# Redesigning a minibinder for a DUF2283 domain-containing protein

The target is a DUF2283 domain-containing protein from Anaerolineae.

Target sequence: MVQQLLITNHTITFDYDTLQDMLYILFEPVTGATFYEDVPDMPGIMRRYRAEDERLIGITAHNVKDRLPPGKSPEQAVRQLAQSLVEQLI

Starting minibinder: MDERRELAKELIRFIEEFLREHGLDDAIISVSVHIHGNRFFIKIKFRYYSGYGYELADDLKDRFDLYVELDDDDDDDDVVIIYAYPRRQ

Predicted complex (target, then binder):
Amino acid sequence: MVQQLLITNHTITFDYDTLQDMLYILFEPVTGATFYEDVPDMPGIMRRYRAEDERLIGITAHNVKDRLPPGKSPEQAVRQLAQSLVEQLI
Amino acid sequence: MDERRELAKELIRFIEEFLREHGLDDAIISVSVHIHGNRFFIKIKFRYYSGYGYELADDLKDRFDLYVELDDDDDDDDVVIIYAYPRRQ
């Protein structure tokens, strides 16, 4: 389910794929080919770049269930994780 | 300069050209290269599966001096996964 975050007057979308246990955070729609690069010292967290110009277009996390904060609804926990990753990696 | 990013971009260009030369460029949904340590995972998703995976893997091996393995995605018949990493020596 695609949801939105408002950060610094920009709307960012995020989508949690429960089957693959992956969180996709996008700053803009995906057009064309992309590449992912591991974030150093953050296993399972990747930055996603548009290949044409190396623009950072998103953040992707796998193994999401193990990262969720306790004591929240699943939707709130995923939102908090997405917010935290954006704040750490931009 | 990140040499792995440059290699990833070069791989993407090569893959897109290979697919175009085989008439597959209008069937492509996505091409992505995942840089994972010293390895690359290449996922190609098609609107319909073409079966050119082994030929592409051989071309990648020869062109880029890589160890290359090919796999189908068990969860999606439309996805070809190619594992590639620098030759060790």

The structures and binding effects described here are all computed predictions, not measurements.

## Round 1: E16V and V33I

The binder replacements E16V, in helix 1, and V33I, in strand 1, are predicted to diminish binding. One removes a negative charge and the other enlarges a branched side chain. Neither this variant nor the start can be placed reliably on the target, so contacts offer no explanation. The start remains the reference, the best design so far, on which the next variant is built.

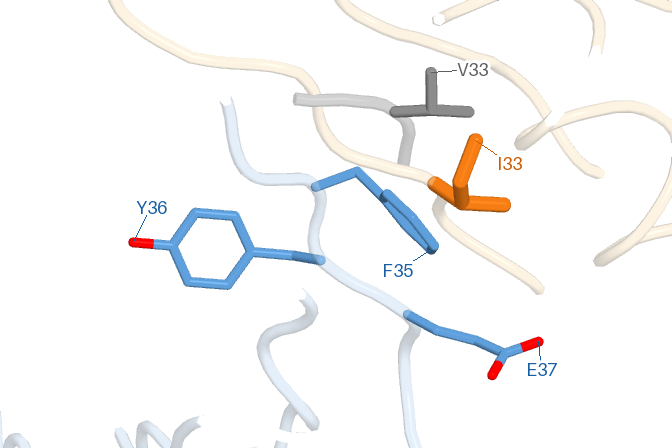
V33I near target F35, Y36 and E37, with the old binder laid onto the new pose, the old side chain gray, the new one orange and target residues blue. In every panel, a dashed line is a polar contact in that particular model; the text follows the consensus of the predictions, so the two can differ.

## Round 2: S32D

With S32D alone, the binder comes out ahead in the prediction. It now adopts a defined pose, in which D32 on strand 1 hydrogen-bonds to target T34, rests against target Y36 and forms a salt bridge with target R48. Serine cannot supply that charge pairing, which may help settle the strand in this version of the binder. S32D enters the reference.

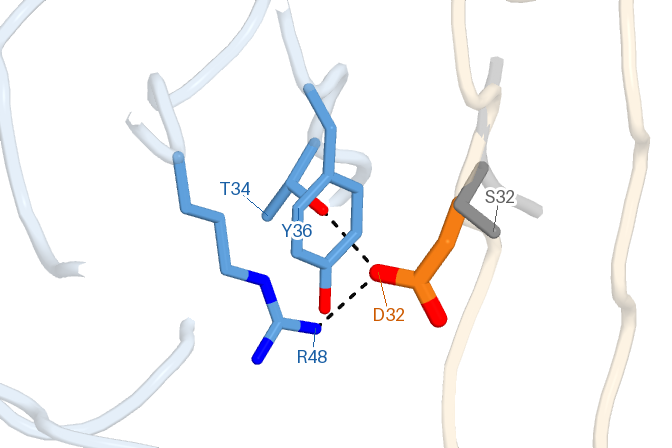
S32D with target T34, Y36 and R48.

## Round 3: K9L, I12M, E16G and I35L

When K9L, I12M, E16G and I35L are combined, the modelled interface deteriorates sharply. In the reference helix, K9 pairs with target E54, I12 lies against target A33 and A51, and E16 grazes target A33. On the strand, I35 touches target F35 and shares a backbone hydrogen bond with target Y36.

The variant has no dependable pose and is dropped. Glycine may weaken the helix, or the reshaped hydrophobic side chains may fit poorly, but these effects cannot be separated.

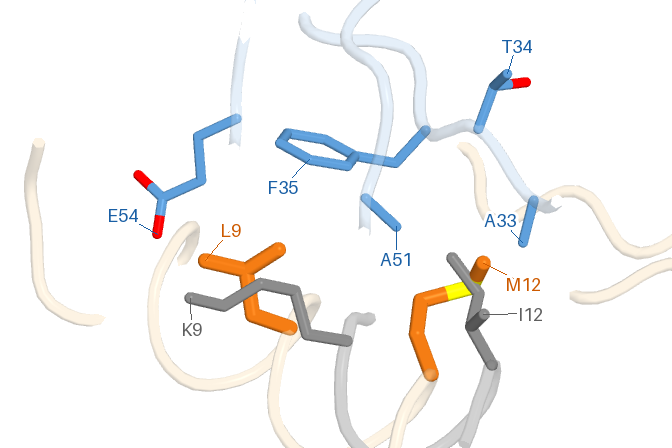
I12M and K9L with target A33, T34, F35, A51 and E54.

## Round 4: R5H, E16K, H34Q and I35R

The set R5H, E16K, H34Q and I35R comes out far behind in the prediction. In the reference, R5 lies against target F35 and forms salt bridges with target E37 and E54, a span that a shorter, mostly neutral histidine is unlikely to cover. The binder also gives up the H34 ring beside target Y36, gains a charge where I35 meets target F35, and reverses the charge at position 16. Any of these could contribute to the loss of a defined pose, and none is kept.

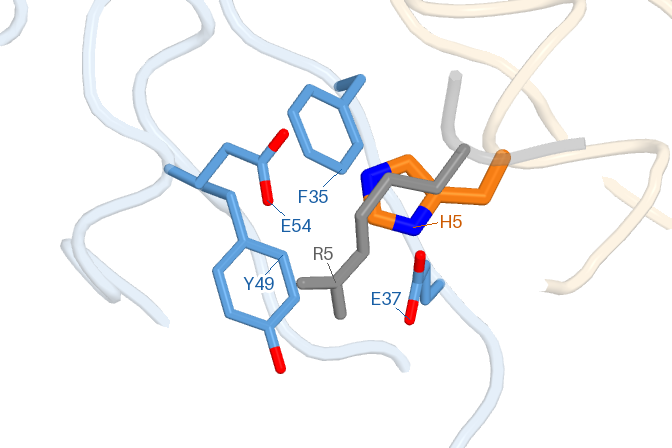
R5H with target F35, E37, Y49 and E54.

## Round 5: V33F and H34L

Together, V33F and H34L are predicted to diminish binding greatly. Binder V33 makes backbone hydrogen bonds with target T34 and Y36, pairing the two strands, while binder H34 leans on target Y36. The variant no longer docks convincingly. A bulky phenylalanine may disturb the pairing, or leucine may match the target ring less well than histidine does. The reference stands.

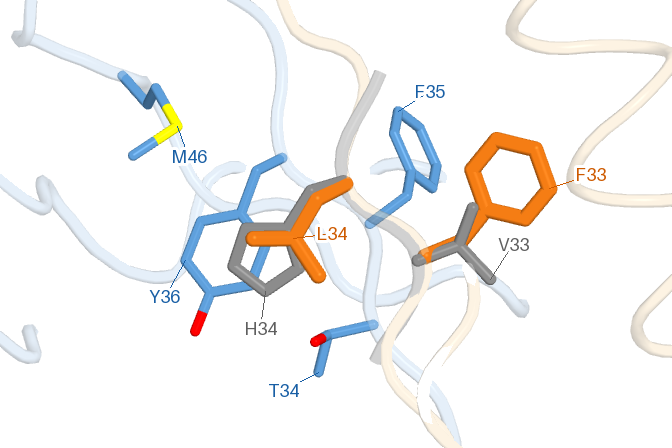
V33F and H34L with target T34, F35, Y36 and M46.

## Round 6: M1D, V31L, H34Y and D75R

With M1D, V31L, H34Y and D75R, the modelled interface improves greatly. Binder Y34 keeps the contact with target Y36 and also reaches target M46. Binder L31, like the valine before it, touches target A33 and bonds through its backbone to target T34.

In the binder's loops, position 75 still has no persistent target contact, while D1 now sits near target E37, a normally unfavorable meeting of like charges. Binder I12 also loses touch with target A51. Broader packing by the larger ring at position 34 is a plausible source of the gain, though it is not isolated. All four replacements are carried forward.

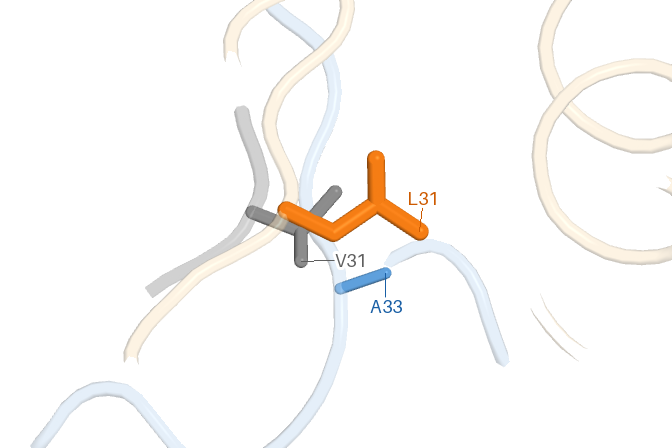
V31L with target A33.

## Round 7: Y34F, H36S, D74P and D77P

The variant carrying Y34F, H36S, D74P and D77P falls far behind in the prediction. Binder F34 still covers target Y36 and M46. S36 preserves the hydrogen bond to target D38 but loses histidine's packing against target D38 and M46. Meanwhile, binder V33 gains contact with target F35, and binder I35 adds a backbone bond to target D38.

These mixed changes hardly explain so large a loss. The prolines do not engage the target, but they remove two charges and might strain their loop. The set is discarded.

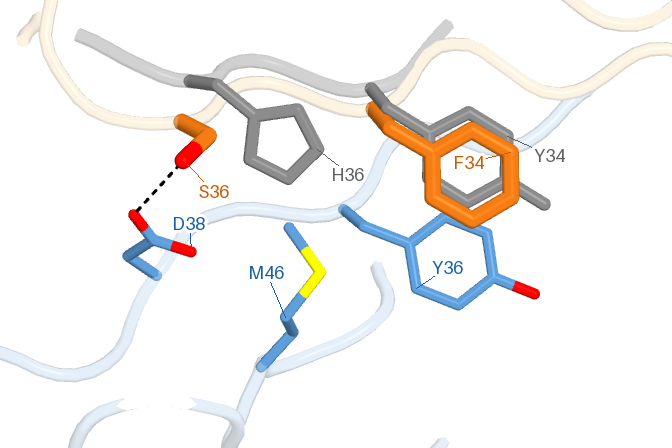
Y34F and H36S with target Y36, D38 and M46.

## Round 8: R5K, K9L, E16F and Y34Q

A steep drop in predicted binding follows R5K, K9L, E16F and Y34Q. In the reference, R5 contacts target F35, pairs with target E37 and E54, and hydrogen-bonds to target Y49. Lysine retains the charge but lacks arginine's flat array of hydrogen-bond donors. Glutamine removes the ring facing target Y36 and M46, L9 cannot form a salt bridge with target E54, and F16 adds bulk near target A33. With no reliable pose for the variant, the cause stays unresolved, and the reference is retained.

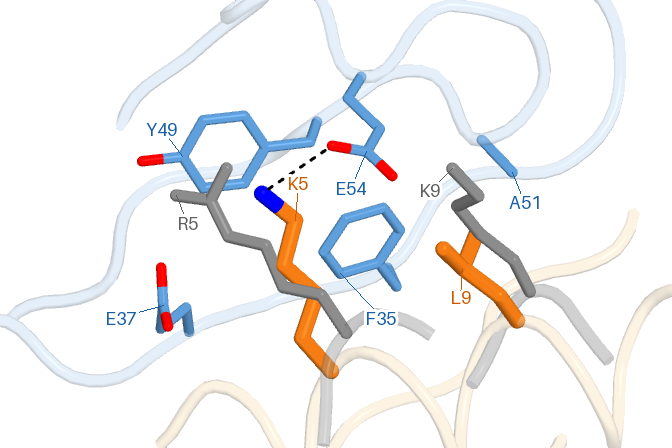
R5K and K9L with target F35, E37, Y49, A51 and E54.

## Round 9: L19A, Y34P, H36T and R88L

Under L19A, Y34P, H36T and R88L, the modelled interface deteriorates severely. Binder P34 touches target Y36 but no longer M46, and T36 lies against target D38 and M46 without histidine's hydrogen bond. Positions 19 and 88 stay out of the interface.

Elsewhere in the binder, R5, K9 and I35 lose some packing, while V33 and G37 gain contacts. Proline generally suits strands poorly, so a distortion of strand 1 may underlie this rearrangement. Nothing is carried forward.

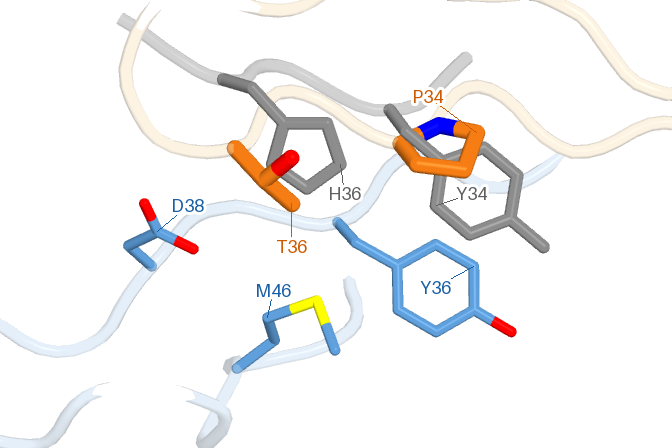
H36T and Y34P with target Y36, D38 and M46.

## Round 10: K9L and Y67E

The pair K9L and Y67E is predicted to boost binding. Binder position 9 gives up its salt bridge with target E54, and the leucine nestles against target F35, A51 and E54. Binder I12 regains target A51, although R5 loses its packing against target E37 and its bond to target Y49, and I35 parts from target F35.

Position 67, on strand 3, has no lasting target contact either way, so hydrophobic packing by L9 is the likelier explanation, though unproven. Both replacements join the reference. K9L also appears in rounds 3 and 8, which shows that a losing set says little about each member.

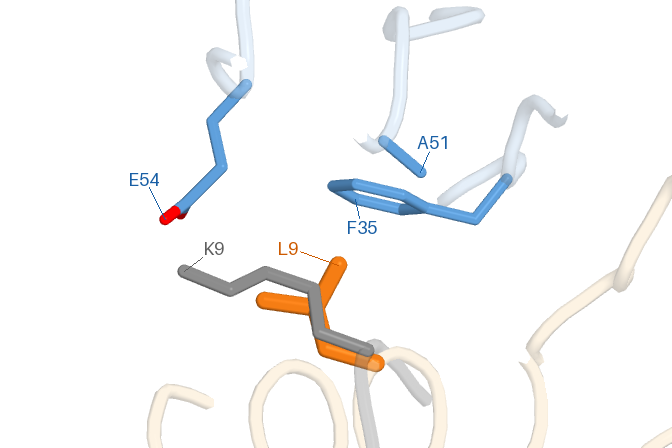
K9L with target F35, A51 and E54.

## Round 11: I15V

I15V leaves predicted binding about the same. Neither side chain at this helix position steadily touches the target, and trimming one carbon appears to be tolerated. The reference keeps I15.

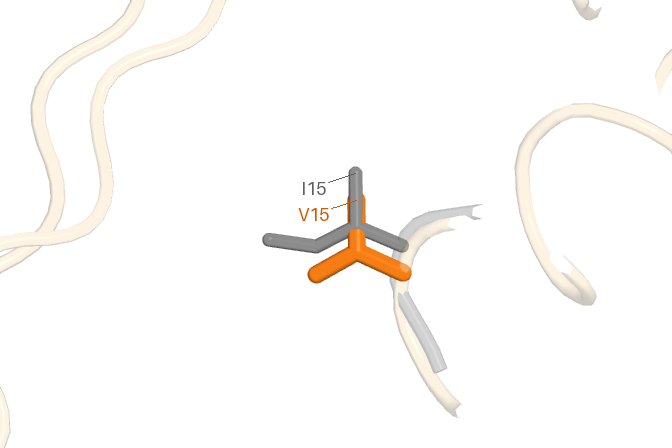
I15V, with no target residue close enough to be drawn.

## Round 12: D32S and Y34K

With D32S and Y34K, the binder comes out about level in the prediction. S32 still touches target Y36 but loses the hydrogen bond to target T34 and the salt bridge with target R48. K34 contacts target Y36 and M46 as tyrosine does, presumably through its long hydrocarbon stem.

Thus neither the aspartate nor the aromatic ring seems indispensable here. Contacts acquired since round 2 may now hold the pose, or the two replacements may offset each other. The reference is unchanged.

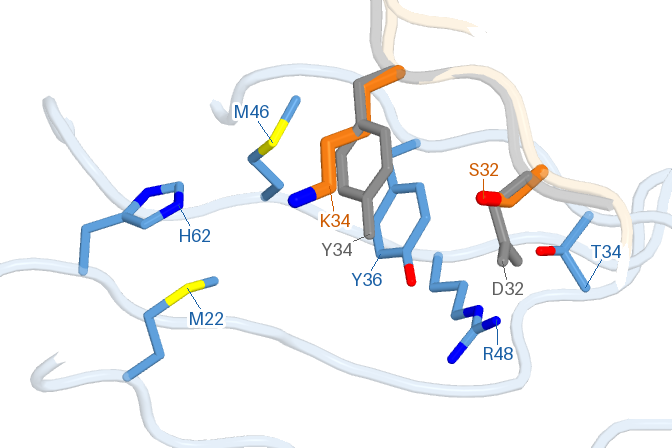
D32S and Y34K with target M22, T34, Y36, M46, R48 and H62.

## Round 13: H36T and Y83T

H36T with Y83T is predicted to diminish binding substantially. Binder T36 maintains the hydrogen bond to target D38, but Y34 loses target M46. Binder V33 gains contact with target F35, and I35 with target E37 and D38, so added contacts do not ensure a better design. Position 83 on strand 4 does not engage the target, yet removing its ring could alter the fold that supports strand 1. The contacts do not settle which replacement matters, and both are dropped.

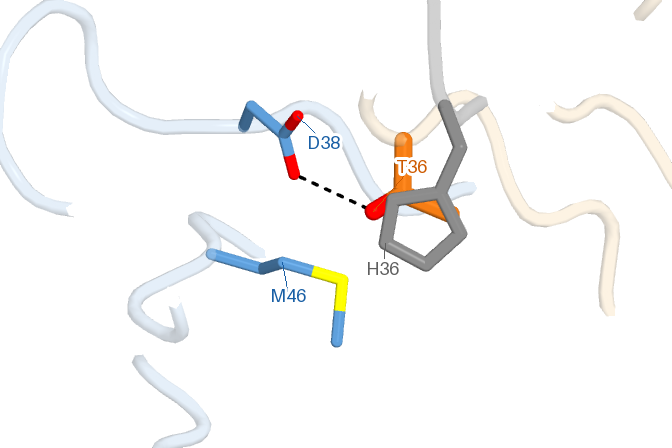
H36T with target D38 and M46.

## Round 14: D2I

After D2I, the modelled interface holds steady. This position at the start of helix 1 has no persistent target contact as either an acid or a hydrophobe, which probably explains the indifference. The reference retains D2.

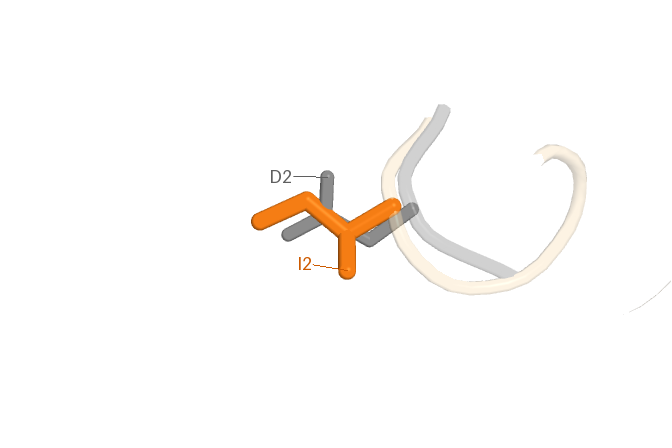
D2I, with no target residue near enough to show.

## Round 15: I81V

I81V makes no appreciable difference to predicted binding. Both residues lie outside the interface on strand 4, and their shared branching makes the exchange conservative for a sheet. It is not adopted.

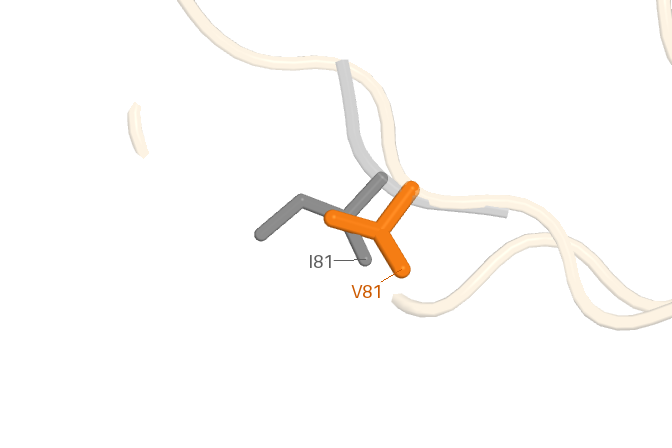
I81V, with no target residue within drawing range.

## Round 16: L19A, Y34F, H36S and V68A

The combination L19A, Y34F, H36S and V68A roughly ties with the reference in the prediction. Binder F34 preserves the packing against target Y36 and M46, S36 preserves the bond to target D38, and positions 19 and 68 remain uninvolved.

Y34F and H36S also occur in round 7, so suspicion for that loss shifts toward the loop prolines, although the backgrounds differ. The reference stays as it is.

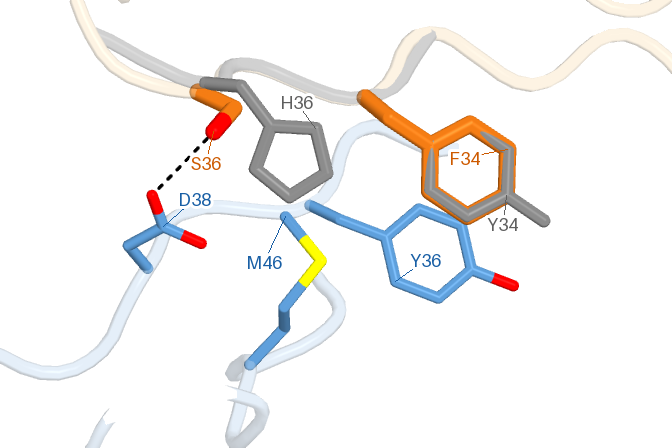
Y34F and H36S beside target Y36, D38 and M46.

## Round 17: R5M, I12L, D32A and Y34R

R5M, I12L, D32A and Y34R put the binder far behind in the prediction. M5 cannot reproduce the salt bridges with target E37 and E54, nor A32 the polar contacts with target T34 and R48. L12 reshapes the side chain facing target A33 and A51, and R34 puts a charge where tyrosine meets target Y36 and M46. No trustworthy pose remains, possibly because helix and strand lose their charge pairs at once. The variant is set aside.

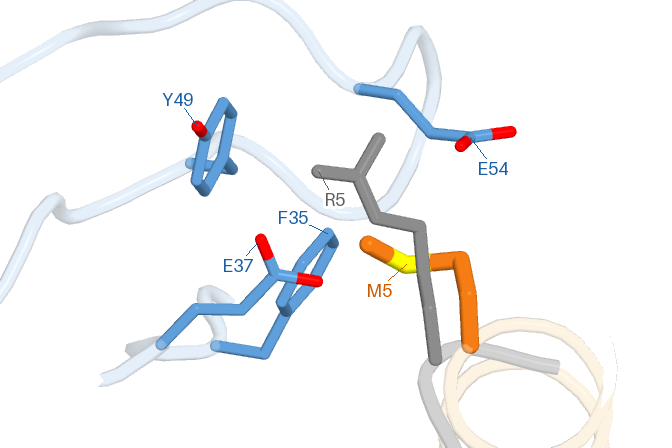
R5M with target F35, E37, Y49 and E54, the variant laid onto the earlier design's pose.

## The resulting design

The best design overall is the reference from round 10, carrying M1D, K9L, V31L, S32D, H34Y, Y67E and D75R. It comes out far ahead of the start in the prediction and has a well-defined modelled interface.

Final sequence: DDERRELALELIRFIEEFLREHGLDDAIISLDVYIHGNRFFIKIKFRYYSGYGYELADDLKDRFDLEVELDDDDRDDDVVIIYAYPRRQ

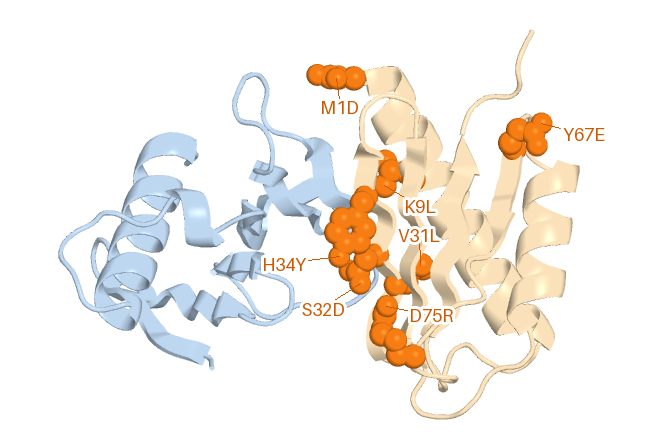
The whole final complex, with the target pale blue, the binder pale orange and side chains that differ from the start as orange spheres.

## What this target wants from a binder

The predictions favor a paired strand supported by a helix. Binder L31, V33 and I35 make backbone hydrogen bonds with target T34 and Y36, and aliphatic side chains of moderate size suit these positions. Position 34 appears to need enough reach to cover target Y36 and M46, which tyrosine, phenylalanine and lysine all provide. Aspartate at 32 complements target R48, though it is dispensable in one later combination. Position 36 offers a hydrogen bond to target D38, through histidine or serine.

On the helix, the predictions favor arginine at 5, spanning target E37 and E54, with leucine at 9 and isoleucine at 12 covering the patch formed by target A33, F35 and A51.

They argue against replacing R5 or I12, and against phenylalanine at 33, threonine at 36, or proline at 34, 74 and 77. Each of these cautions is an inference from replacements made in combination.